# A minibinder against a FAS1 domain

A tyrosine sat on a loop at the heart of this site, between a proline-bearing loop and several charged side chains. The target was a FAS1 domain-containing protein from Betaproteobacteria, and the binder was a helical design of 78 residues. All structures and binding effects described here were computed, and none should be taken as an experimental result.

Target sequence: MNTPDNDIVVNAANSPHFTTYSNALRAAGLESAYKGTGPFTVFAPTNDAFEKLPDGALNALLKDKAKLASVLNFHATRGAIYASEMRSHELPSLQGEALAITRSGTDLDTGFSVNGANGSKKEIEASNGIIHGIDTVMMPKG

Starting binder: FRLDEETVRRLKDLPPEEFLQAFWEFRRFVHRNGLKNAEERRLAREFKRESFRRARRDPELRREFLELFPVFEEEFYQ

Modelled complex:
């Protein structure tokens, strides 16, 4: 049976670590965009990362669809970057502001950070991209 | 996707969108399966070489390729 692999949206929804991220994508109306051709790389905050937000901050974002979409698009870039291939450099996010990736070691188990948020080694390959878990929600300036 | 001589040979003739998709499928193949022997490593090097050669010849394709696969930027300074 030749069954298509799942896209980023489906894989996030099926992961126990990214349920808040998945719900946020739906609330922002971004699911159709993230089912696109890609490849995309998303730096998805884990559920634990969302819990670090100040009380009420997530609820405030969920009520502001445009701001939520901006925050979520700040967590994504066009292109495919596996954790093992990351190097220190900058990439434009889908929101427009830069993602500064920092490589923190030299072997396959070495983590990375993006704008100060640490990679959680939760890498999920999707049919149209790659999901990397991060331990902090990143907030764009604009 | 299959990493073999024919797949490498087809790279020069694919429409641009199919070429970019083929390179993404190649990336996924390698990431999922690894390269298990010298023949696969040779074919993978050849696949990359032919892909870079093709992208170098076409400025629009080069731009799209590097947007999708920025890790290979250094391959385009030579």
């Amino acid at each position: 049976m030749n069954t298509p692999d799942n896209d980023i949206v489906v894989n996030a929804a099926n992961s126990p670590h990214f349920t808040t991220y998945s719900n946020a994508l739906r609330a922002a109306g971004l699911e159709s965009a993230y089912k696109g051709t890609g490849p995309f790389t998303v730096f998805a905050p884990t559920n634990d990362a969302f819990e670090k937000l100040p009380d009420g901050a997530l609820n405030a974002l969920l009520k502001d669809k445009a701001k939520l979409a901006s925050v979520l698009n700040f967590h994504a870039t066009r292109g495919a970057i596996y954790a093992s291939e990351m190097r220190s450099h900058e990439l434009p996010s889908l929101q427009g502001e830069a993602l500064a990736i920092t490589r923190s070691g030299t072997d396959l188990d070495t983590g990375f950070s993006v704008n100060g948020a640490n990679g959680s080694k939760k890498e999920i390959e999707a049919s149209n991209g790659i999901i990397h878990g991060i331990d902090t929600v990143m907030m764009p300036k604009g | 996707f299959r990493l073999d001589e024919e797949t490498v040979r087809r790279l020069k003739d694919l429409p641009p969108e199919e070429f970019l998709q083929a390179f993404w499928e190649f990336r996924r193949f390698v990431h999922r399966n690894g390269l298990k022997n010298a023949e696969e490593r040779r074919l993978a090097r050849e696949f990359k070489r032919e892909s870079f050669r093709r992208a170098r010849r076409d400025p629009e394709l080069r731009r799209e390729f590097l947007e999708l696969f920025p890790v290979f930027e250094e391959e385009f300074y030579q």

Each variant carried one binder mutation and was compared with the working design, the best one so far.

## The surface around target P39

W24→D replaced a helix 2 tryptophan that lay against target P39, A80, Y82, G129 and I130 and hydrogen-bonded to the backbone of target S127. The variant was a far poorer predicted binder, and no reliable pose emerged. A small, charged aspartate probably could not cover this largely nonpolar patch.

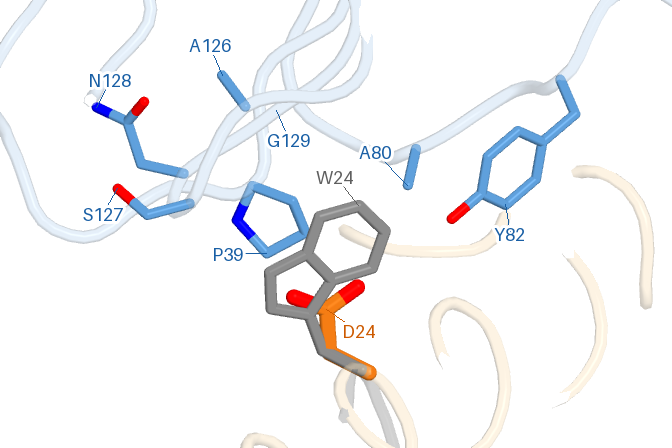
W24→D overlaid on the earlier pose near target P39, A80, Y82 and S127, with the old side chain gray, the new one orange and target residues blue. Throughout, dashed lines are the polar contacts of just the one model drawn; the text goes by what most predictions agree on, which may be fewer bonds.

In helix 4, L68→E changed a leucine that rested on target P39 and R78 and shared a backbone hydrogen bond with target A80. This was predicted to destabilize the complex severely, and the binder's placement became uncertain. Despite the nearby arginine, burying a carboxylate against proline was probably costly.

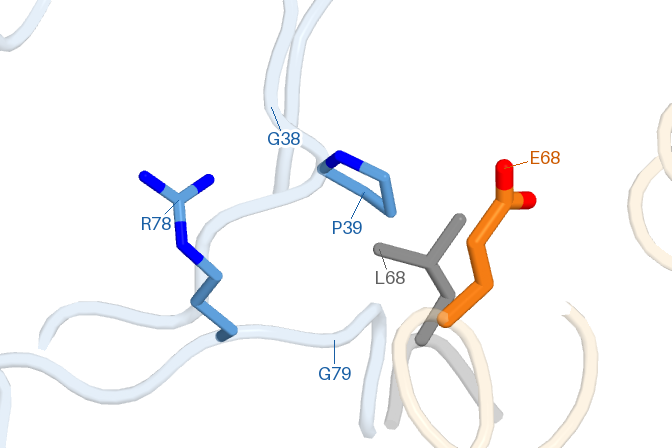
L68→E beside target P39 and R78.

## The rim of the interface

P59→E altered a helix 4 residue with no lasting target contact. The modelled interaction got stronger, and the variant became the working design. Glutamate made no steady contact either, but binder L68 gained packing on target G79, while binder E74 lost its salt bridge to target R87. These shifts did not readily explain the gain, which may have come from within the binder.

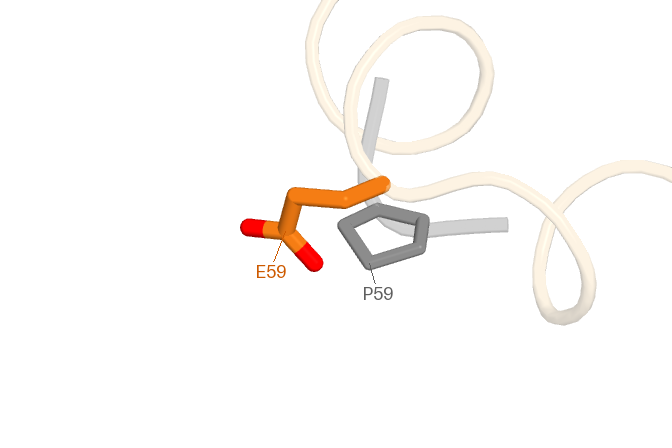
P59→E, with no target residue close enough to draw.

E73→R reversed the charge of a helix 5 residue that formed a salt bridge with target R87. The mutation was predicted to stabilize the complex and was carried forward alongside E59. The arginine found no steady partner, but binder F69 now packed on target P39. That indirect gain may have outweighed the lost ion pair.

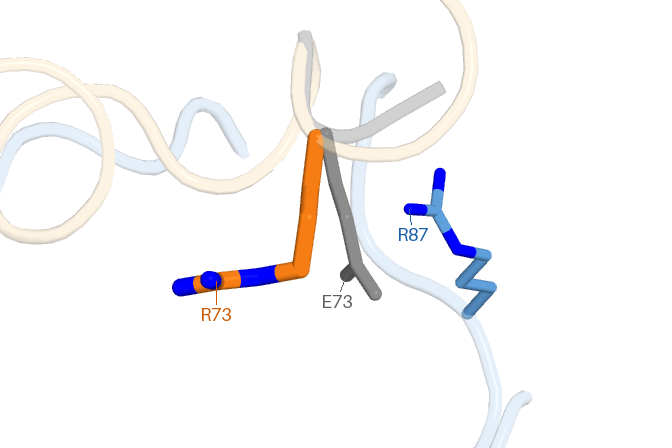
E73→R near target R87.

Helix 2 was the site of Q21→M, where the glutamine only grazed target T37. Predicted binding weakened sharply, so glutamine stayed. Methionine held no steady contact, and although binder R27 gained a hydrogen bond to the target A80 backbone, binder W24, E64 and F69 lost contact with target G129, R78 and P39, respectively. The binder apparently shifted, for reasons that were unclear.

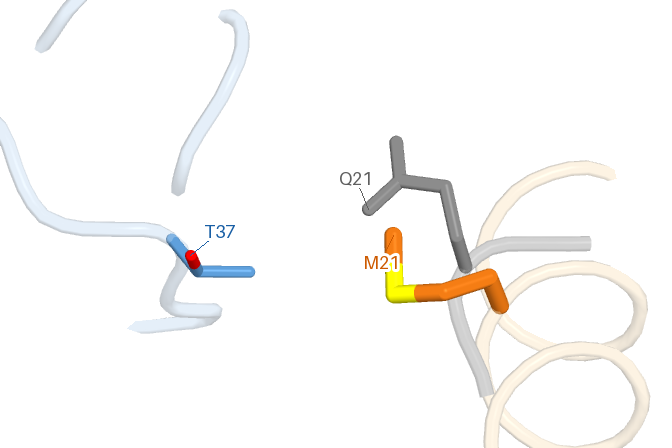
Q21→M near target T37.

## From target P39 to Y82 and E85

F69→L removed the aromatic ring that packed on target P39 from the loop between binder helices 4 and 5. The result was a much poorer predicted binder. Leucine made no lasting contact, and helix 2 rearranged, with binder W24 leaving target S127 and I130 for N128. The ring's reach and flat face probably helped seat the binder.

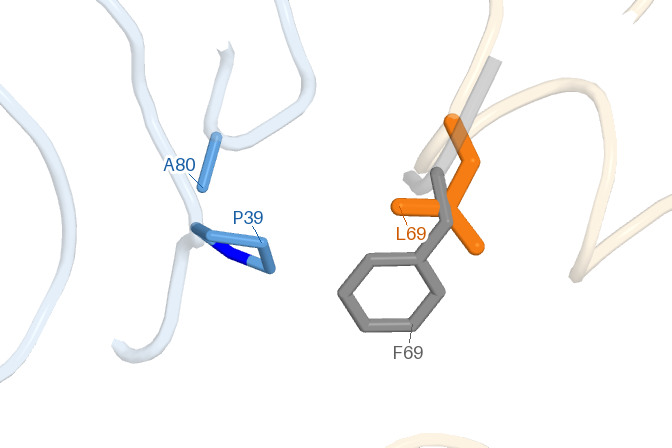
F69→L beside target P39 and A80.

R27→K kept the charge of a helix 2 arginine that lay on target Y82 and formed a salt bridge with target E85. The modelled interaction became far weaker. Lysine retained the salt bridge but packed on target A80 instead of Y82, and binder W24 and F69 both lost contacts. Charge alone seemed insufficient, perhaps because arginine's flat guanidinium group suited the tyrosine ring.

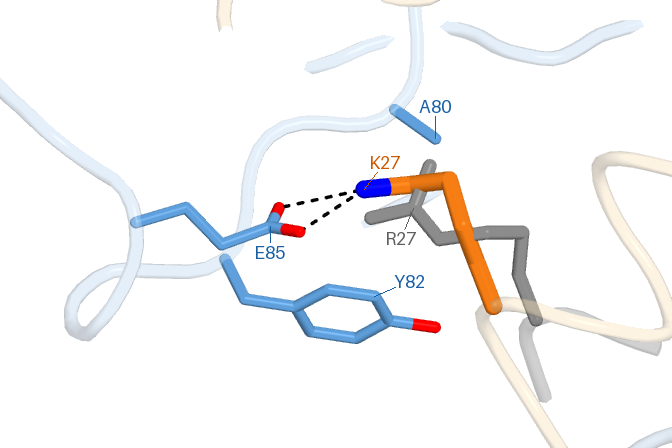
R27→K among target A80, Y82 and E85.

One helical turn along, H31→F replaced a histidine that packed on target Y82 and hydrogen-bonded to target E123. This was predicted to destabilize the complex. Phenylalanine still touched Y82 but could not donate the hydrogen bond, a likely reason for the decline. Binder F69 also left target P39, while binder E74 regained target R87.

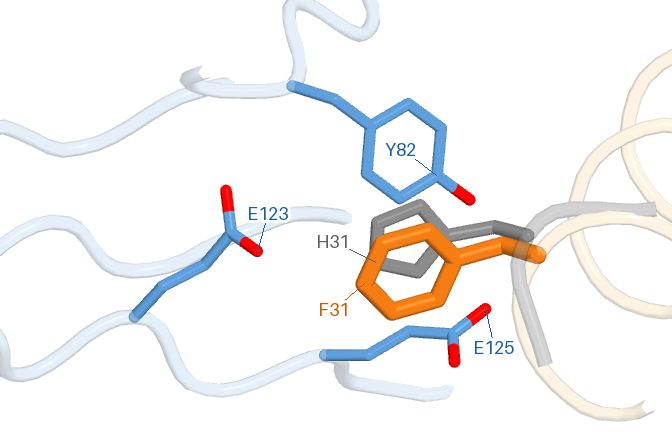
H31→F with target Y82, E123 and E125.

V71→F enlarged a helix 5 residue that rested against target E85. The variant was a poorer predicted binder. The ring reached target I81, E85, M86, R87, H89 and I101, and a backbone hydrogen bond to R87 appeared. However, binder W24 traded its contacts with target S127 and I130 for others, and binder F69 lost target P39. The extra bulk may have levered the binder out of position.

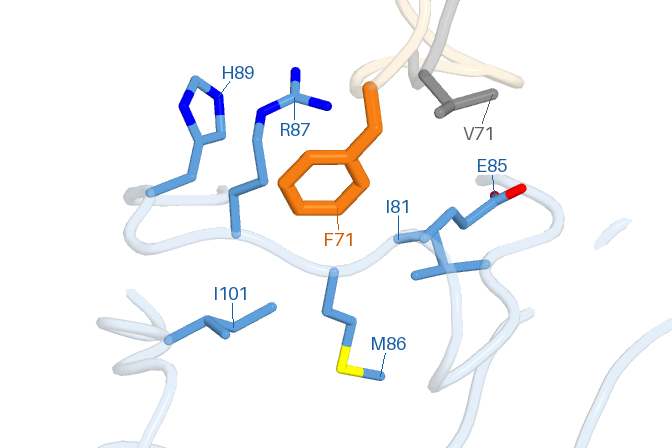
V71→F among target I81, E85, M86, R87, H89 and I101.

## The flanks at target R78 and E123–E125

L68→V shortened the leucine lying against target P39 and R78, whose backbone bonded to target A80. A large destabilization was predicted. Valine kept P39 and the backbone bond but no longer packed on R78. Together with the glutamate variant, this suggested a need for both nonpolar character and leucine's length.

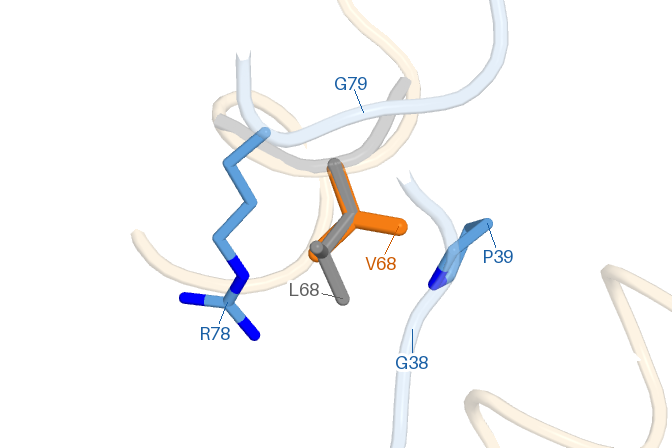
L68→V beside target P39 and R78.

Next door in helix 4, E67→M neutralized a glutamate that both packed on target R78 and formed a salt bridge with it. Predicted binding was essentially unchanged, and the working design kept glutamate. Methionine preserved the packing without the salt bridge, suggesting that contact along the arginine mattered more than charge.

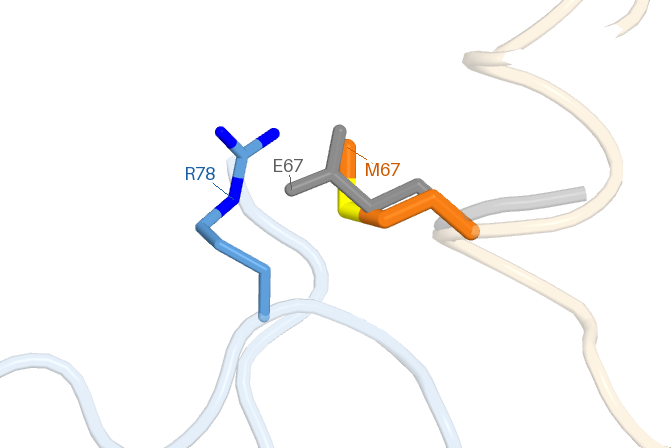
E67→M beside target R78.

H31→M put a flexible, nonpolar chain in place of the histidine touching target Y82 and E123. The modelled interaction got weaker. Methionine packed on Y82, and binder W24 gained packing on target S127, but the hydrogen bond to E123 was gone. Its absence from both this and the phenylalanine variant pointed to the value of a polar donor.

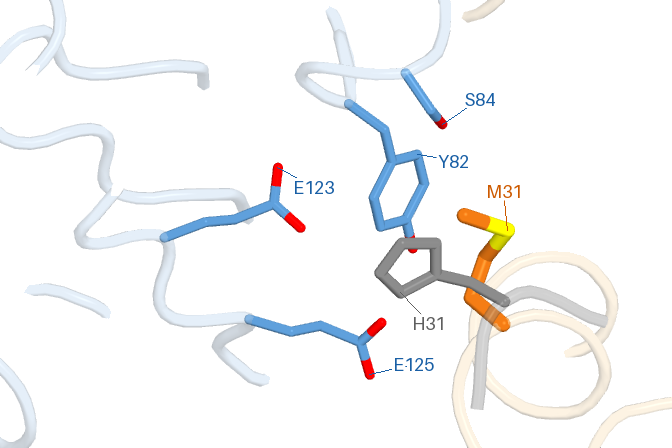
H31→M with target Y82, S84, E123 and E125.

E67→D trimmed a methylene from the glutamate that lay along target R78 and paired with its charge. This made a far poorer predicted binder. Aspartate only brushed target R78 and G79, and binder L68 also lost its packing on R78. As with methionine, reach appeared to count for more than charge.

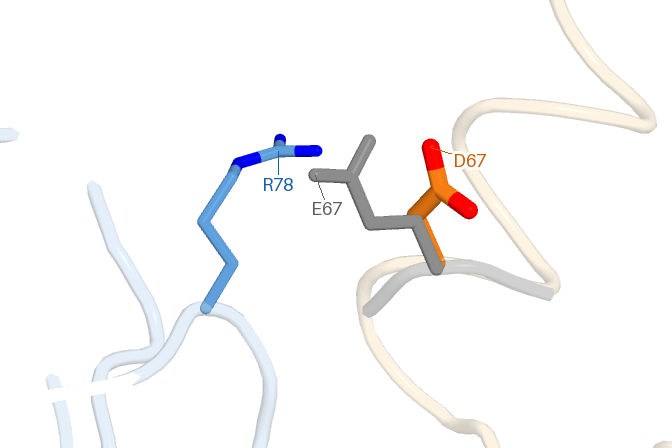
E67→D beside target R78.

With E67→P, the same partner of target R78 became a compact ring. The mutation was predicted to destabilize the complex. Proline made only glancing contact with target R78 and G79, again consistent with a need for length. Binder L68 kept its hold on R78, which may explain why the penalty was smaller than for aspartate.

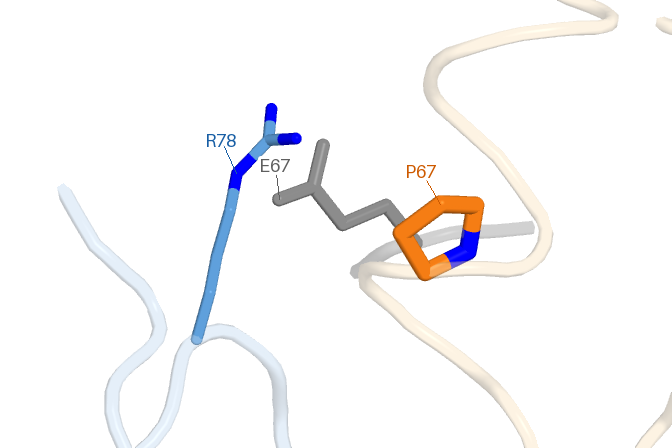
E67→P beside target R78.

R27→V substituted a short, branched residue for the arginine spanning target Y82 and E85. Predicted binding fell steeply, with no dependable pose. Valine offered neither the charge for E85 nor, presumably, the reach to cover Y82, and it is also less suited to a helix.

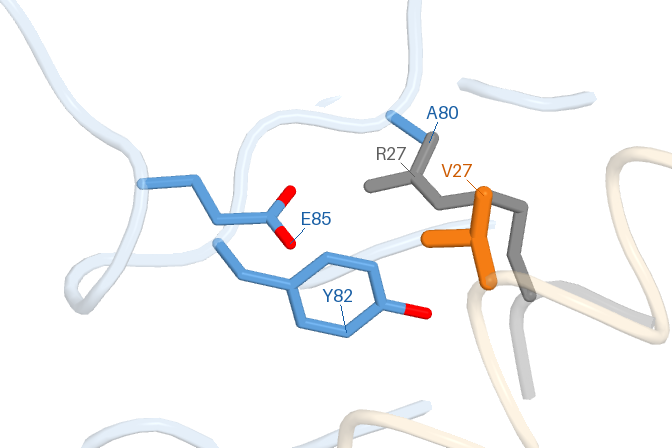
R27→V with target A80, Y82 and E85.

R28→K changed a helix 2 arginine that packed on target E125 and S127, formed a salt bridge with E125 and hydrogen-bonded to the target P4 backbone. The modelled interaction got much weaker. Lysine still touched E125 and bonded to the S127 backbone, but the salt bridge and P4 bond disappeared, as did binder F69's contact with target P39. Arginine's branched tip probably bridged partners that a single amine could not.

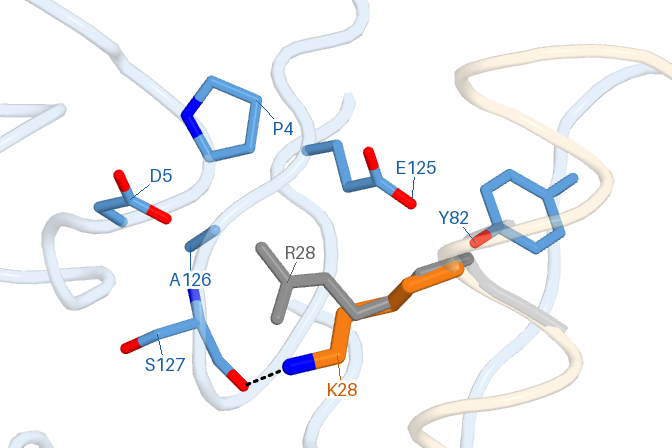
R28→K among target P4, E125 and S127.

## What the site favors

The best design combined P59→E and E73→R. It was a far better predicted binder than the starting design, with a confidently modelled interface.

Final binder: FRLDEETVRRLKDLPPEEFLQAFWEFRRFVHRNGLKNAEERRLAREFKRESFRRARRDEELRREFLELFPVFREEFYQ

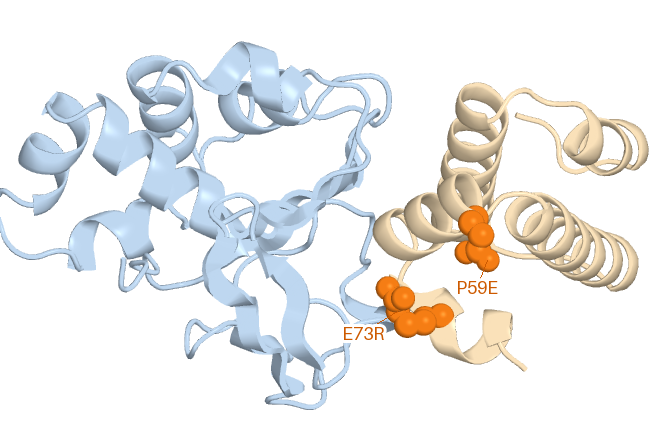
The final complex, with the target pale blue, the binder pale orange and the changed side chains at positions 59 and 73 as orange spheres.

The predictions favored nonpolar cover around target P39, supplied by binder W24, L68 and F69. They also favored arginine at binder position 27 for target Y82 and E85, arginine at 28 for target E125 and the P4 backbone, and a hydrogen-bonding histidine at 31 for target E123. Against target R78, binder position 67 seemed to need a long side chain, charged or neutral. Away from steady contact, E59 and R73 were preferred, probably for indirect reasons.

The models argued against acidic residues at binder positions 24 and 68, lysine as a stand-in for either interface arginine, shorter side chains at 67–69, methionine at 21 and a bulky ring at 71. Extra local contacts did not improve predicted binding when they came with a disturbed fit around binder W24 and F69.